Q: What surface of the target does this antibody Fv cover?

A: The target is a barstar (barnase inhibitor) domain-containing protein. The modelled site is mostly helical, with a short stretch of strand, and mixes acidic side chains with hydrophobic ones. All structures and binding effects here are computed, and only experiments could confirm them.

Q: The target sequence is: MTQDPAGRTVVTIDLDGVTDKAGLMDRCARALDLPEWFGRNWDALAEVLSDHSLWPEHAEERGLLIVVRGWGEYARARPEEWEVAEEVFAEATDRAAGLFVSLG

The starting antibody is: VH: EVQLVQSGAEVKKPGASVKVSCKASGYIDDDSSFHWVRQAPGQGLEWIGGILIAIGLKKYRQKFQGRVTMTADTSTSTVYMELSSLRSEDTAVYYCARKVYERDDDGGYKRSYVWGQGTLVTVSS VL: DVQVTQSPSSLSASVGDRVTITCRSSQSILLFNFSVRLSWYLHKPGKAPQLLIYEASTRQSGVPDRFSGSGSGTDFTLTISSLQPEDFATYYCMQRWGLILTFGQGTKVEIK

Structure prediction before any mutation:
């Protein structure tokens, strides 16, 4: 389990082997334990990332660090789509206090 | 290969509005983003705003907030910028731009913007 | 709004000179650990801006070797190692933060 020196709650989204939007949405839903009503589209992802009520327990107090791994294959396969993913993560960090995203 | 074709030059009076169109040669999909940039005579390039189609996100430079609206019509592959309450200092060439990627065999890609040909908007009494 | 300041606003130089243009951002442009989102453009009247350098230091395909970029964090530099007659133009740095683009005010390079 990855530890954050700043004590934030850490969630790892592993995109190894993922090269499309559907795979990315699936990995996000699993890593964040998103409810079954999650719409699995960019708009829905932007909304759930910035919704504190969906964050892991204690993450609102401690901060939430999302570590995205294995993204290189996706970025090479579908660079325009990956740029949308990056912008969704960036917008979420702008909107949600305590949200941080790292590409590892 | 993406090309952007903008609507023709406009002459407007102060207080009017102008709507400039930018038609893409291909379709507009979820991963498309577009920007509007202008250059007034003797001035530098000035970003006006951008739109990300995937989530309907629109960002405008603060000085234009309240006077500019950007929209997209995916059925016609066209993006629009409307600027209201025109002033003489809004006289400029207005460009639309779309980010593009070209895949390299080396496992990377090159990034650039494809620019429209520009639309001259003249605001005079 | 993020501010991006170029220096100098203009300069005069001779063919063969080394030219250095600087760009300072009011805010670091690193969103993720892996990228720097600063670009350099060349702009001549009547033409669309031409991308020279992206991600601070990567030369766009087709751009001559005399153009190079460096820098990180808030301070960035475009260098033209040996100025050519076709290089007189206005140069812009541009920072990207998500969907937001911020141009520097431009540096006009004039050939003596």
């Amino acid at each position: 389990m990855t530890q954050d020196p700043a004590g934030r709650t850490v969630v790892t989204i592993d995109l190894d082997g993922v090269t499309d939007k559907a795979g990315l949405m699936d990995r996000c839903a699993r890593a964040l334990d998103l409810p079954e009503w999650f719409g699995r589209n960019w708009d829905a992802l932007a909304e759930v990332l910035s919704d504190h009520s969906l964050w892991p327990e204690h993450a609102e107090e401690r901060g939430l660090l999302i570590v995205v791994r294995g993204w290189g294959e996706y970025a090479r396969a579908r660079p325009e789509e990956w740029e949308v993913a990056e912008e969704v993560f960036a917008e979420a960090t702008d909107r949600a206090a305590g949200l941080f995203v790292s590409l590892g | 290969e993406v090309q952007l074709v903008q609507s023709g030059a406009e002459v407007k009076k102060p207080g009017a509005s102008v709507k400039v169109s930018c038609k893409a040669s291909g379709y507009i999909d979820d991963d498309s983003s577009f920007h509007w940039v202008r250059q007034a005579p003797g001035q530098g390039l000035e970003w006006i705003g951008g739109i990300l189609i995937a989530i309907g996100l629109k960002k405008y430079r603060q000085k234009f907030q309240g006077r500019v609206t950007m929209t997209a019509d995916t059925s016609t592959s066209t993006v629009y910028m409307e600027l209201s309450s025109l002033r003489s200092e809004d006289t400029a060439v207005y460009y639309c731009a779309r980010k593009v990627y070209e895949r390299d065999d080396d496992g990377g890609y090159k990034r650039s913007y494809v620019w429209g040909q520009g639309t001259l908007v003249t605001v005079s009494s | 709004d993020v501010q991006v300041t170029q220096s100098p606003s203009s300069l005069s130089a001779s063919v063969g000179d080394r030219v250095t243009i600087t760009c300072r951002s009011s805010q670091s442009i690193l969103l993720f650990n892996f990228s720097v989102r600063l670009s350099w453009y060349l702009h001549k009247p009547g033409k669309a801006p031409q991308l020279l350098i992206y991600e601070a230091s990567t030369r766009q395909s087709g751009v001559p070797d005399r153009f190079s970029g460096s820098g990180s964090g808030t301070d960035f530099t475009l260098t033209i190692s040996s100025l050519q007659p076709e290089d007189f133009a206005t140069y812009y740095c541009m920072q990207r933060w998500g969907l937001i683009l911020t141009f520097g005010q431009g540096t006009k390079v004039e050939i003596k």

How are the residues labelled?

A: HC and LC mark the antibody's heavy and light chains, each numbered sequentially, and residues without a chain label are the target's. Each mutant is made from and compared with the working design, the best so far. Initially that is the starting antibody, which has no reliable placement on the target.

Q: What happens with HC Leu52 to Ile in CDR-H2, plus LC Leu31 to Ile in CDR-L1?

A: Predicted affinity falls. Both swaps keep the size and hydrophobicity while moving the branch closer to the backbone. Neither antibody is placed reliably, so contacts cannot explain the loss.

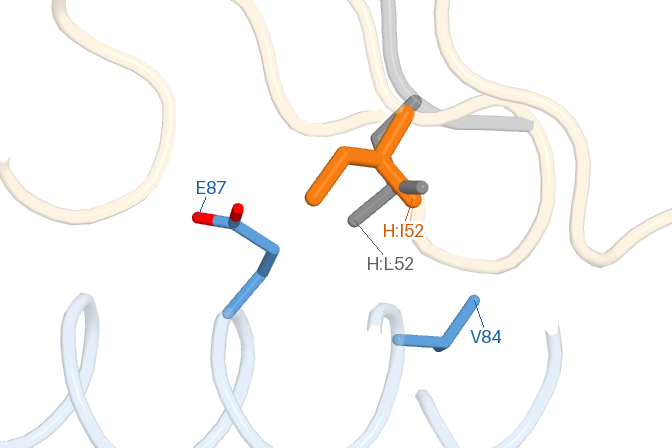
HC Leu52 to Ile near target Val84 and Glu87, with the old side chain gray, the new one orange and target residues blue. Here and below, any dashes link polar atoms that lie close in one sampled model; a bond that most other predictions lack is treated as absent in the text.

Q: How about HC Tyr101 to Phe in CDR-H3, with LC Arg96 to Phe in CDR-L3?

A: Predicted affinity is about the same, so neither is kept. One swap removes a hydroxyl and the other a positive charge, but the binding position remains uncertain.

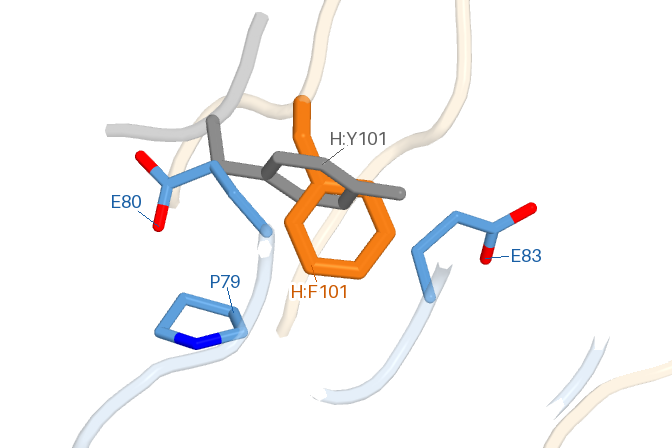
HC Tyr101 to Phe beside target Pro79, Glu80 and Glu83.

Q: And HC Leu57 to Tyr, in CDR-H2?

A: This mutant is a poorer predicted binder. A larger, partly polar ring replaces an aliphatic side chain, with no dependable contacts to show why that matters.

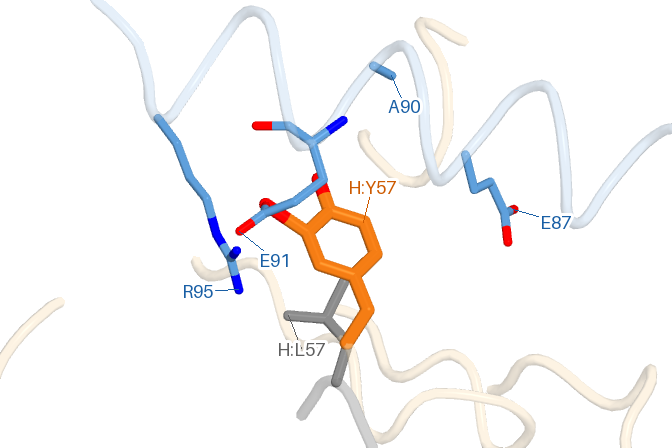
HC Leu57 to Tyr with target Glu87, Ala90, Glu91 and Arg95.

Q: What about HC Leu57 to Asn, together with HC Gly107 to Tyr in CDR-H3?

A: The pair is expected to hurt. Asparagine gives up hydrophobic surface, and replacing glycine can restrict a loop, but without a settled complex either explanation is conjecture.

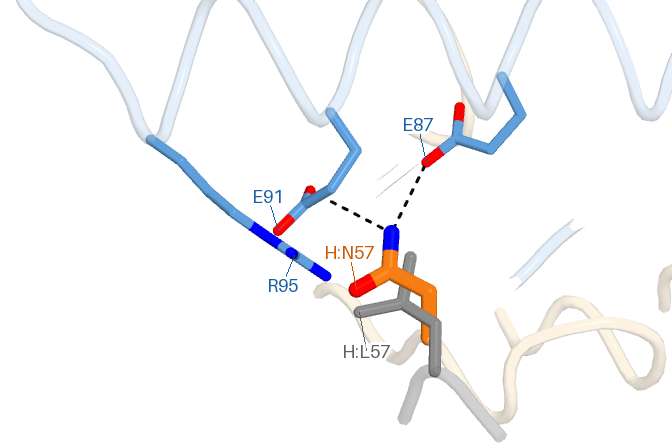
HC Leu57 to Asn near target Glu87, Glu91 and Arg95.

Q: What comes of HC Asp31 to Tyr in CDR-H1 and HC Tyr109 to His in CDR-H3?

A: Predicted affinity holds roughly level. Unlike the start, this mutant does have a defined placement: HC Tyr31 lies against Glu80, Glu81 and Val84, while HC His109 meets Pro79 and hydrogen-bonds to the Arg76 backbone. Plausible contacts alone do not make an improvement, and the start remains the working design.

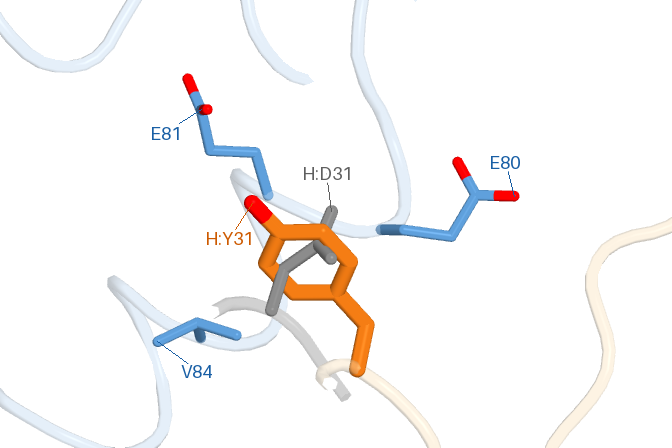
HC Asp31 to Tyr beside target Glu80, Glu81 and Val84.

Q: What does HC Tyr101 to Phe do alone?

A: Predicted affinity rises, and the swap is kept. Where placement was uncertain, the ring now rests against Pro79, Glu80 and Glu83. Proline and the carbon stems of glutamates offer nonpolar surface, which may suit a ring with no hydroxyl to bury. This also suggests that LC Arg96 to Phe cancels the benefit in the earlier pair.

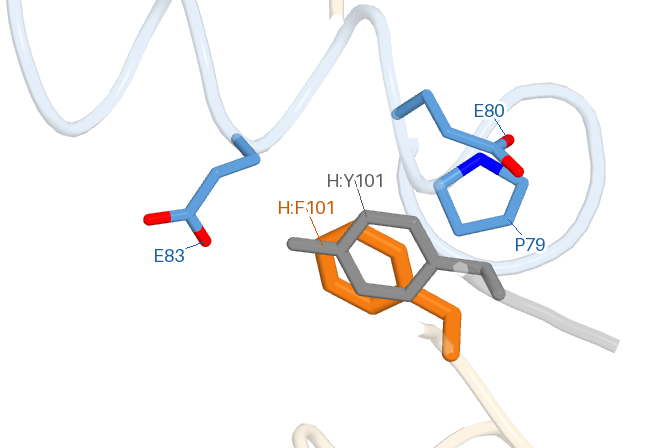
HC Tyr101 to Phe with target Pro79, Glu80 and Glu83.

Q: How does LC Leu99 to Tyr, in CDR-L3, fare?

A: Predicted affinity is far lower. LC Leu99 hydrogen-bonds to Glu87 through its backbone, whereas the mutant has no trustworthy placement. Tyrosine has the same backbone, so its bulk may be disturbing the loop that presents that bond.

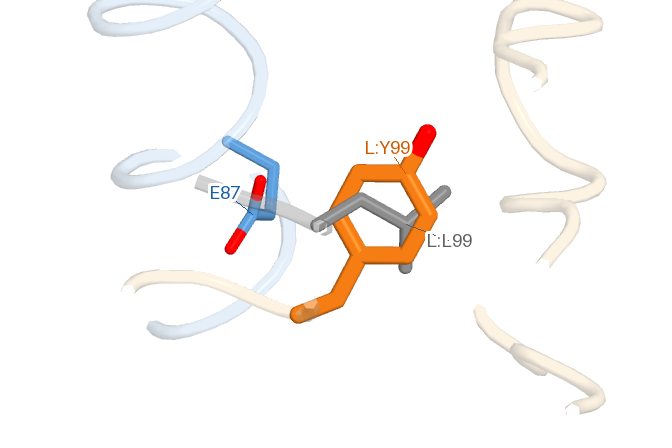
LC Leu99 to Tyr near target Glu87.

Q: And HC Leu57 to Lys with HC Tyr109 to Arg?

A: That is a much poorer predicted binder. In the working design, HC Leu57 leans on Glu91 and HC Tyr109 on Pro79; the mutant no longer docks convincingly. Even on an acidic surface, added positive charge apparently cannot stand in for this packing.

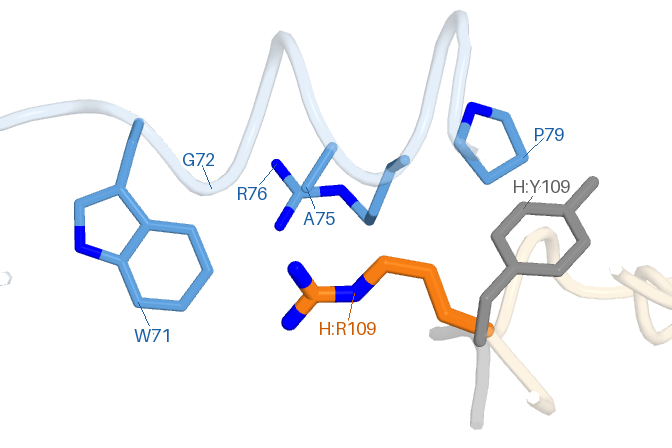
HC Tyr109 to Arg with target Trp71, Gly72, Ala75, Arg76 and Pro79.

Q: What about HC Asp31 to Leu, with LC Phe32 to Leu in CDR-L1?

A: Predicted affinity is higher, and both join the working design. HC Asp31 contacts Glu80; leucine keeps that contact and adds Val84, plausibly trading charge repulsion for hydrophobic packing. LC Phe32 touches Val101, while its replacement has no consistent partner at this stage. The heavy-chain change is easier to rationalize, but neither is isolated.

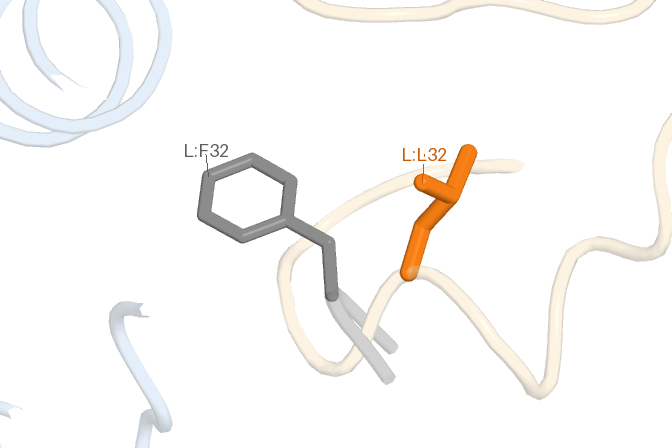
LC Phe32 to Leu, with the old binder laid onto the new pose and no target residue close enough to draw.

Q: What is the effect of HC Ala54 to Val, in CDR-H2?

A: It is expected to help and is carried forward. Alanine only grazes Trp42 and Val84, whereas valine sits against Val84. Its extra methyl groups probably fill a small hydrophobic gap.

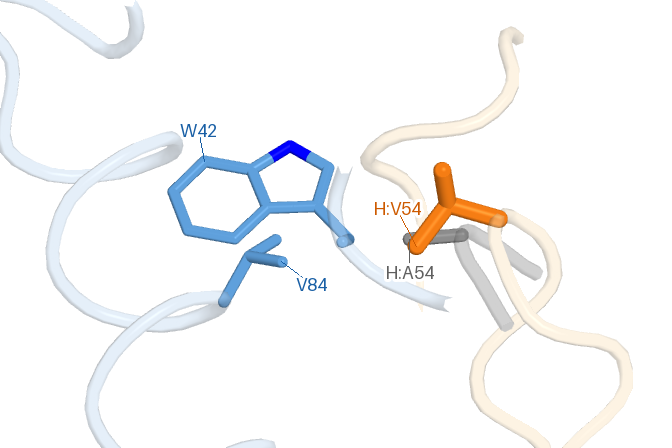
HC Ala54 to Val beside target Trp42 and Val84.

Q: How about HC Lys99 to Phe in CDR-H3, plus LC Gly98 to Glu in CDR-L3?

A: Predicted affinity falls sharply, and the placement becomes unreliable. HC Lys99 forms salt bridges with Glu83 and Glu87, which phenylalanine cannot make. LC Gly98 brushes Glu87 and Ala90, so glutamate there would put acid beside acid. Either swap could be responsible.

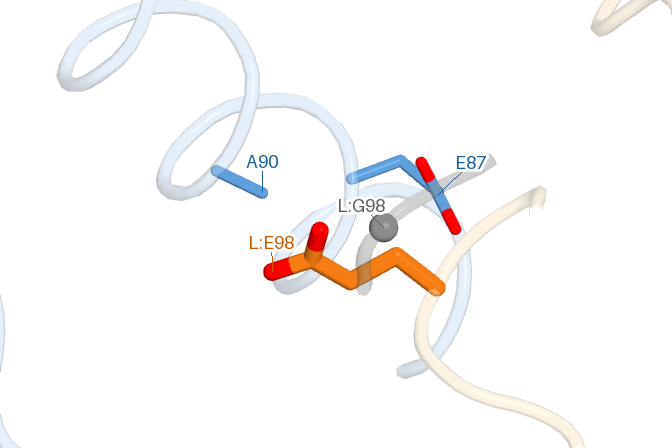
LC Gly98 to Glu near target Glu87 and Ala90.

Q: And LC Phe34 to Ile in CDR-L1, with LC Gly98 to Leu?

A: This is a far better predicted binder and becomes the working design. LC Ile34 retains phenylalanine's contact with Leu103 but drops Ala90. LC Leu98 lies along Glu86 and Glu87, supplying surface that glycine lacks.

The interface also shifts: LC Leu32 gains Glu86 and Phe89, and HC Leu57 gains Glu87. That closer fit seems to outweigh HC Leu31 losing Val84, HC Ile55 losing Asp43 and HC Lys99 losing its bridge to Glu87.

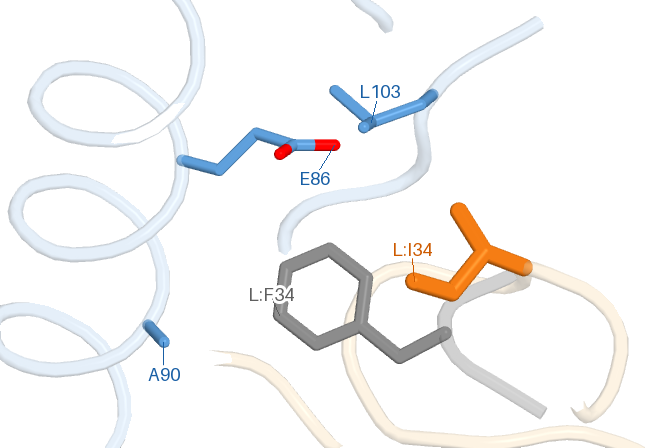
LC Phe34 to Ile with target Glu86, Ala90 and Leu103.

Q: What follows from HC Leu52 to Trp and HC Leu57 to His?

A: Together they are expected to hurt badly. HC Leu52 fits against Val84 and Glu87, and HC Leu57 against Glu87 and Glu91. With rings at both positions, no clear binding arrangement emerges, perhaps because they cannot follow the helix surface as the leucines do.

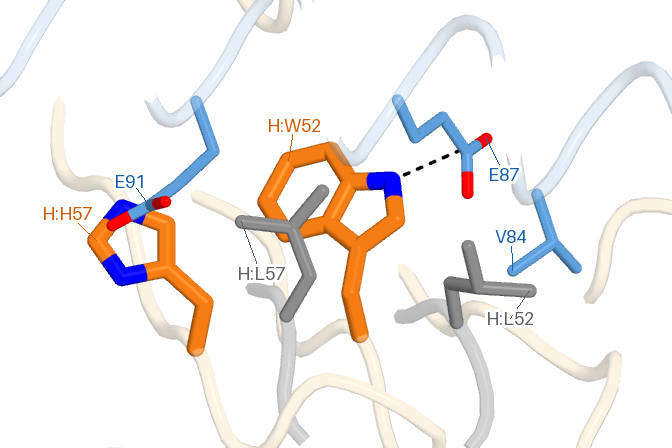
HC Leu57 to His and HC Leu52 to Trp near target Val84, Glu87 and Glu91.

Q: What about the reversal, LC Ile34 to Phe, on its own?

A: Predicted affinity is lower, so isoleucine stays. Phenylalanine keeps Leu103 and adds Glu86, and other contacts appear, including a hydrogen bond from LC Asn33 to the Leu103 backbone. However, LC Leu32 loses Glu86, Phe89 and Leu103. Isoleucine thus contributes in its own right, possibly by leaving room for that neighbor.

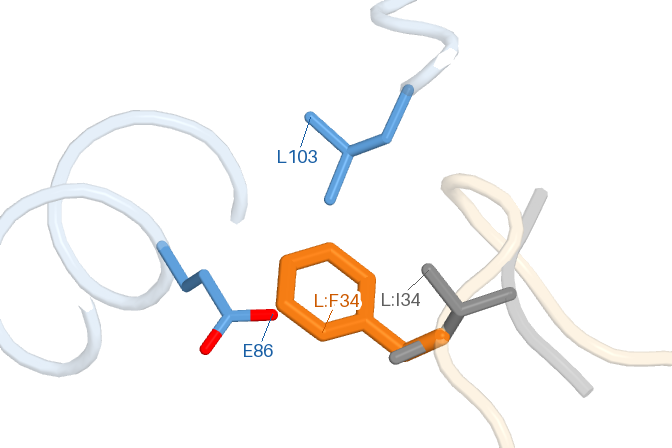
LC Ile34 to Phe beside target Glu86 and Leu103.

Q: How do HC Asp29 to Tyr in CDR-H1 and LC Leu98 to Asn fare?

A: Predicted affinity falls steeply. Tyrosine removes a like-charge pairing with Glu80 but finds no lasting contact. LC Asn98 leaves Glu86 and Glu87 for Ala90 and Glu91, hydrogen-bonding to Glu91 and Asp94. Despite some gains elsewhere, HC Leu52 loses Val84, HC Leu57 loses Glu87 and LC Leu32 loses Glu86. The new polar bonds may not repay the lost packing, though the swaps' effects cannot be separated.

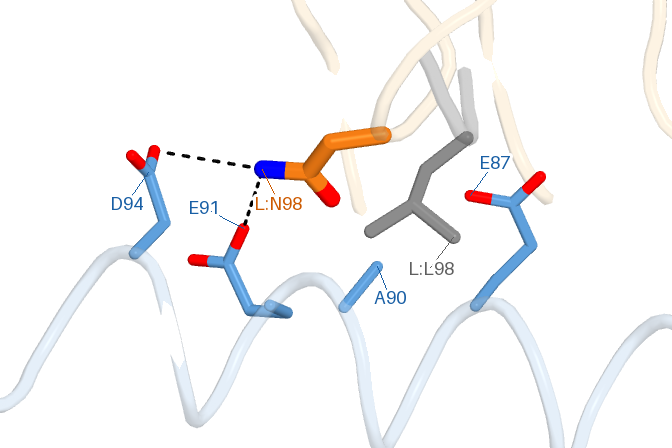
LC Leu98 to Asn near target Glu87, Ala90, Glu91 and Asp94, with the old binder laid onto the new pose.

Q: What does HC Ser33 to Lys, in CDR-H1, do?

A: Predicted affinity is essentially unchanged, and serine stays. Serine has no regular partner, while lysine forms a salt bridge with Glu83, and LC Arg37 gains one with Glu86. Glu83 already pairs with HC Lys99, HC Arg111 and LC Arg96, so another positive charge may add little.

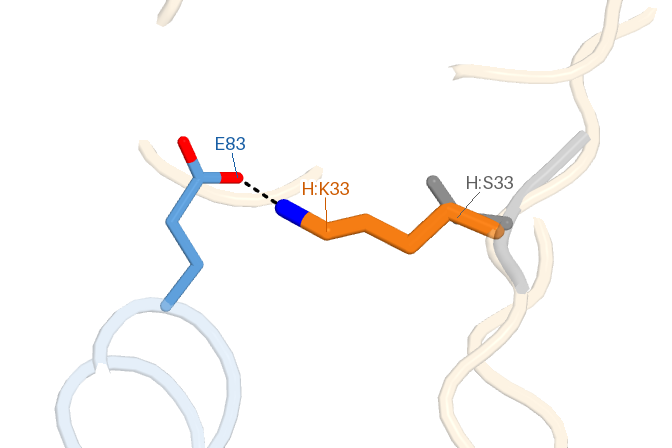
HC Ser33 to Lys beside target Glu83.

Q: And LC Leu98 to Phe?

A: It gives a poorer predicted binder. The ring keeps Glu86 and Glu87 and adds Ala90, and the heavy chain picks up contacts, including with Trp42 and Asp43. Yet HC Leu52 loses Val84 and HC Leu57 loses Glu87, as in the mutant carrying LC Asn98. Leucine's shape may best let both chains sit against the helix together.

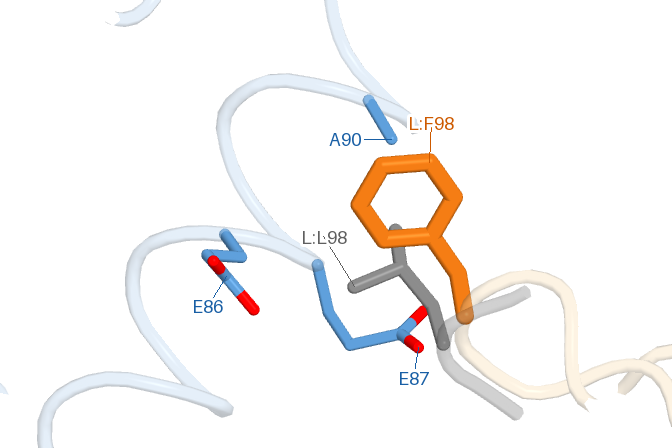
LC Leu98 to Phe with target Glu86, Glu87 and Ala90.

Q: Which design is best overall?

A: It carries HC Asp31 to Leu, HC Ala54 to Val, HC Tyr101 to Phe, LC Phe32 to Leu, LC Phe34 to Ile and LC Gly98 to Leu. Its predicted affinity is far higher than the start's, and its interface is modelled with confidence.

Its sequence is: VH: EVQLVQSGAEVKKPGASVKVSCKASGYIDDLSSFHWVRQAPGQGLEWIGGILIVIGLKKYRQKFQGRVTMTADTSTSTVYMELSSLRSEDTAVYYCARKVFERDDDGGYKRSYVWGQGTLVTVSS VL: DVQVTQSPSSLSASVGDRVTITCRSSQSILLLNISVRLSWYLHKPGKAPQLLIYEASTRQSGVPDRFSGSGSGTDFTLTISSLQPEDFATYYCMQRWLLILTFGQGTKVEIK

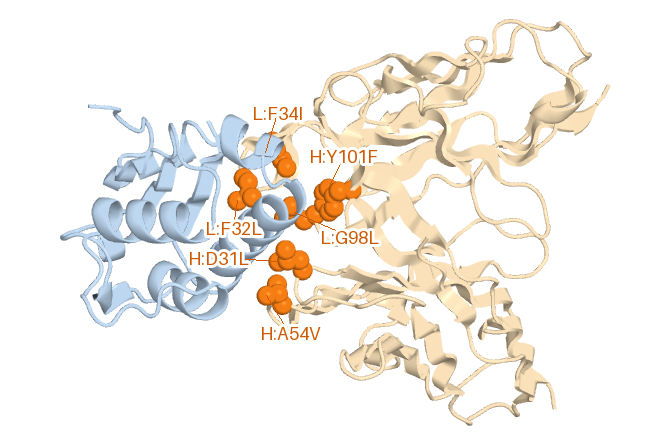
The whole final complex, with the target pale blue, the binder pale orange and side chains that differ from the start as orange spheres.

Q: So what does this target want from a binder?

A: Despite the acidic surface, the predictions favor well-fitted hydrophobic side chains. On the heavy chain, that means HC Phe101 against Pro79, Glu80 and Glu83, HC Leu31 on Glu80, HC Leu52 and HC Val54 on Val84, and HC Leu57 along Glu87 and Glu91. On the light chain, they favor medium aliphatic residues: LC Leu98 on Glu86 and Glu87, LC Ile34 on Leu103, and LC Leu32 spanning helix and strand, with a backbone hydrogen bond to Leu103.

The preferred model also retains positive partners for the acids, with HC Lys99, HC Arg111 and LC Arg96 around Glu83 and HC Lys59 at Glu91 and Asp94, plus the LC Leu99 backbone bond to Glu87.

The predictions argue against aromatic rings at LC positions 34, 98 and 99, and against replacing HC Leu52 or HC Leu57, although most evidence for those two comes from paired swaps. They give no reason to crowd more positive charge around Glu83, or to give up snug packing for extra charges or hydrogen bonds.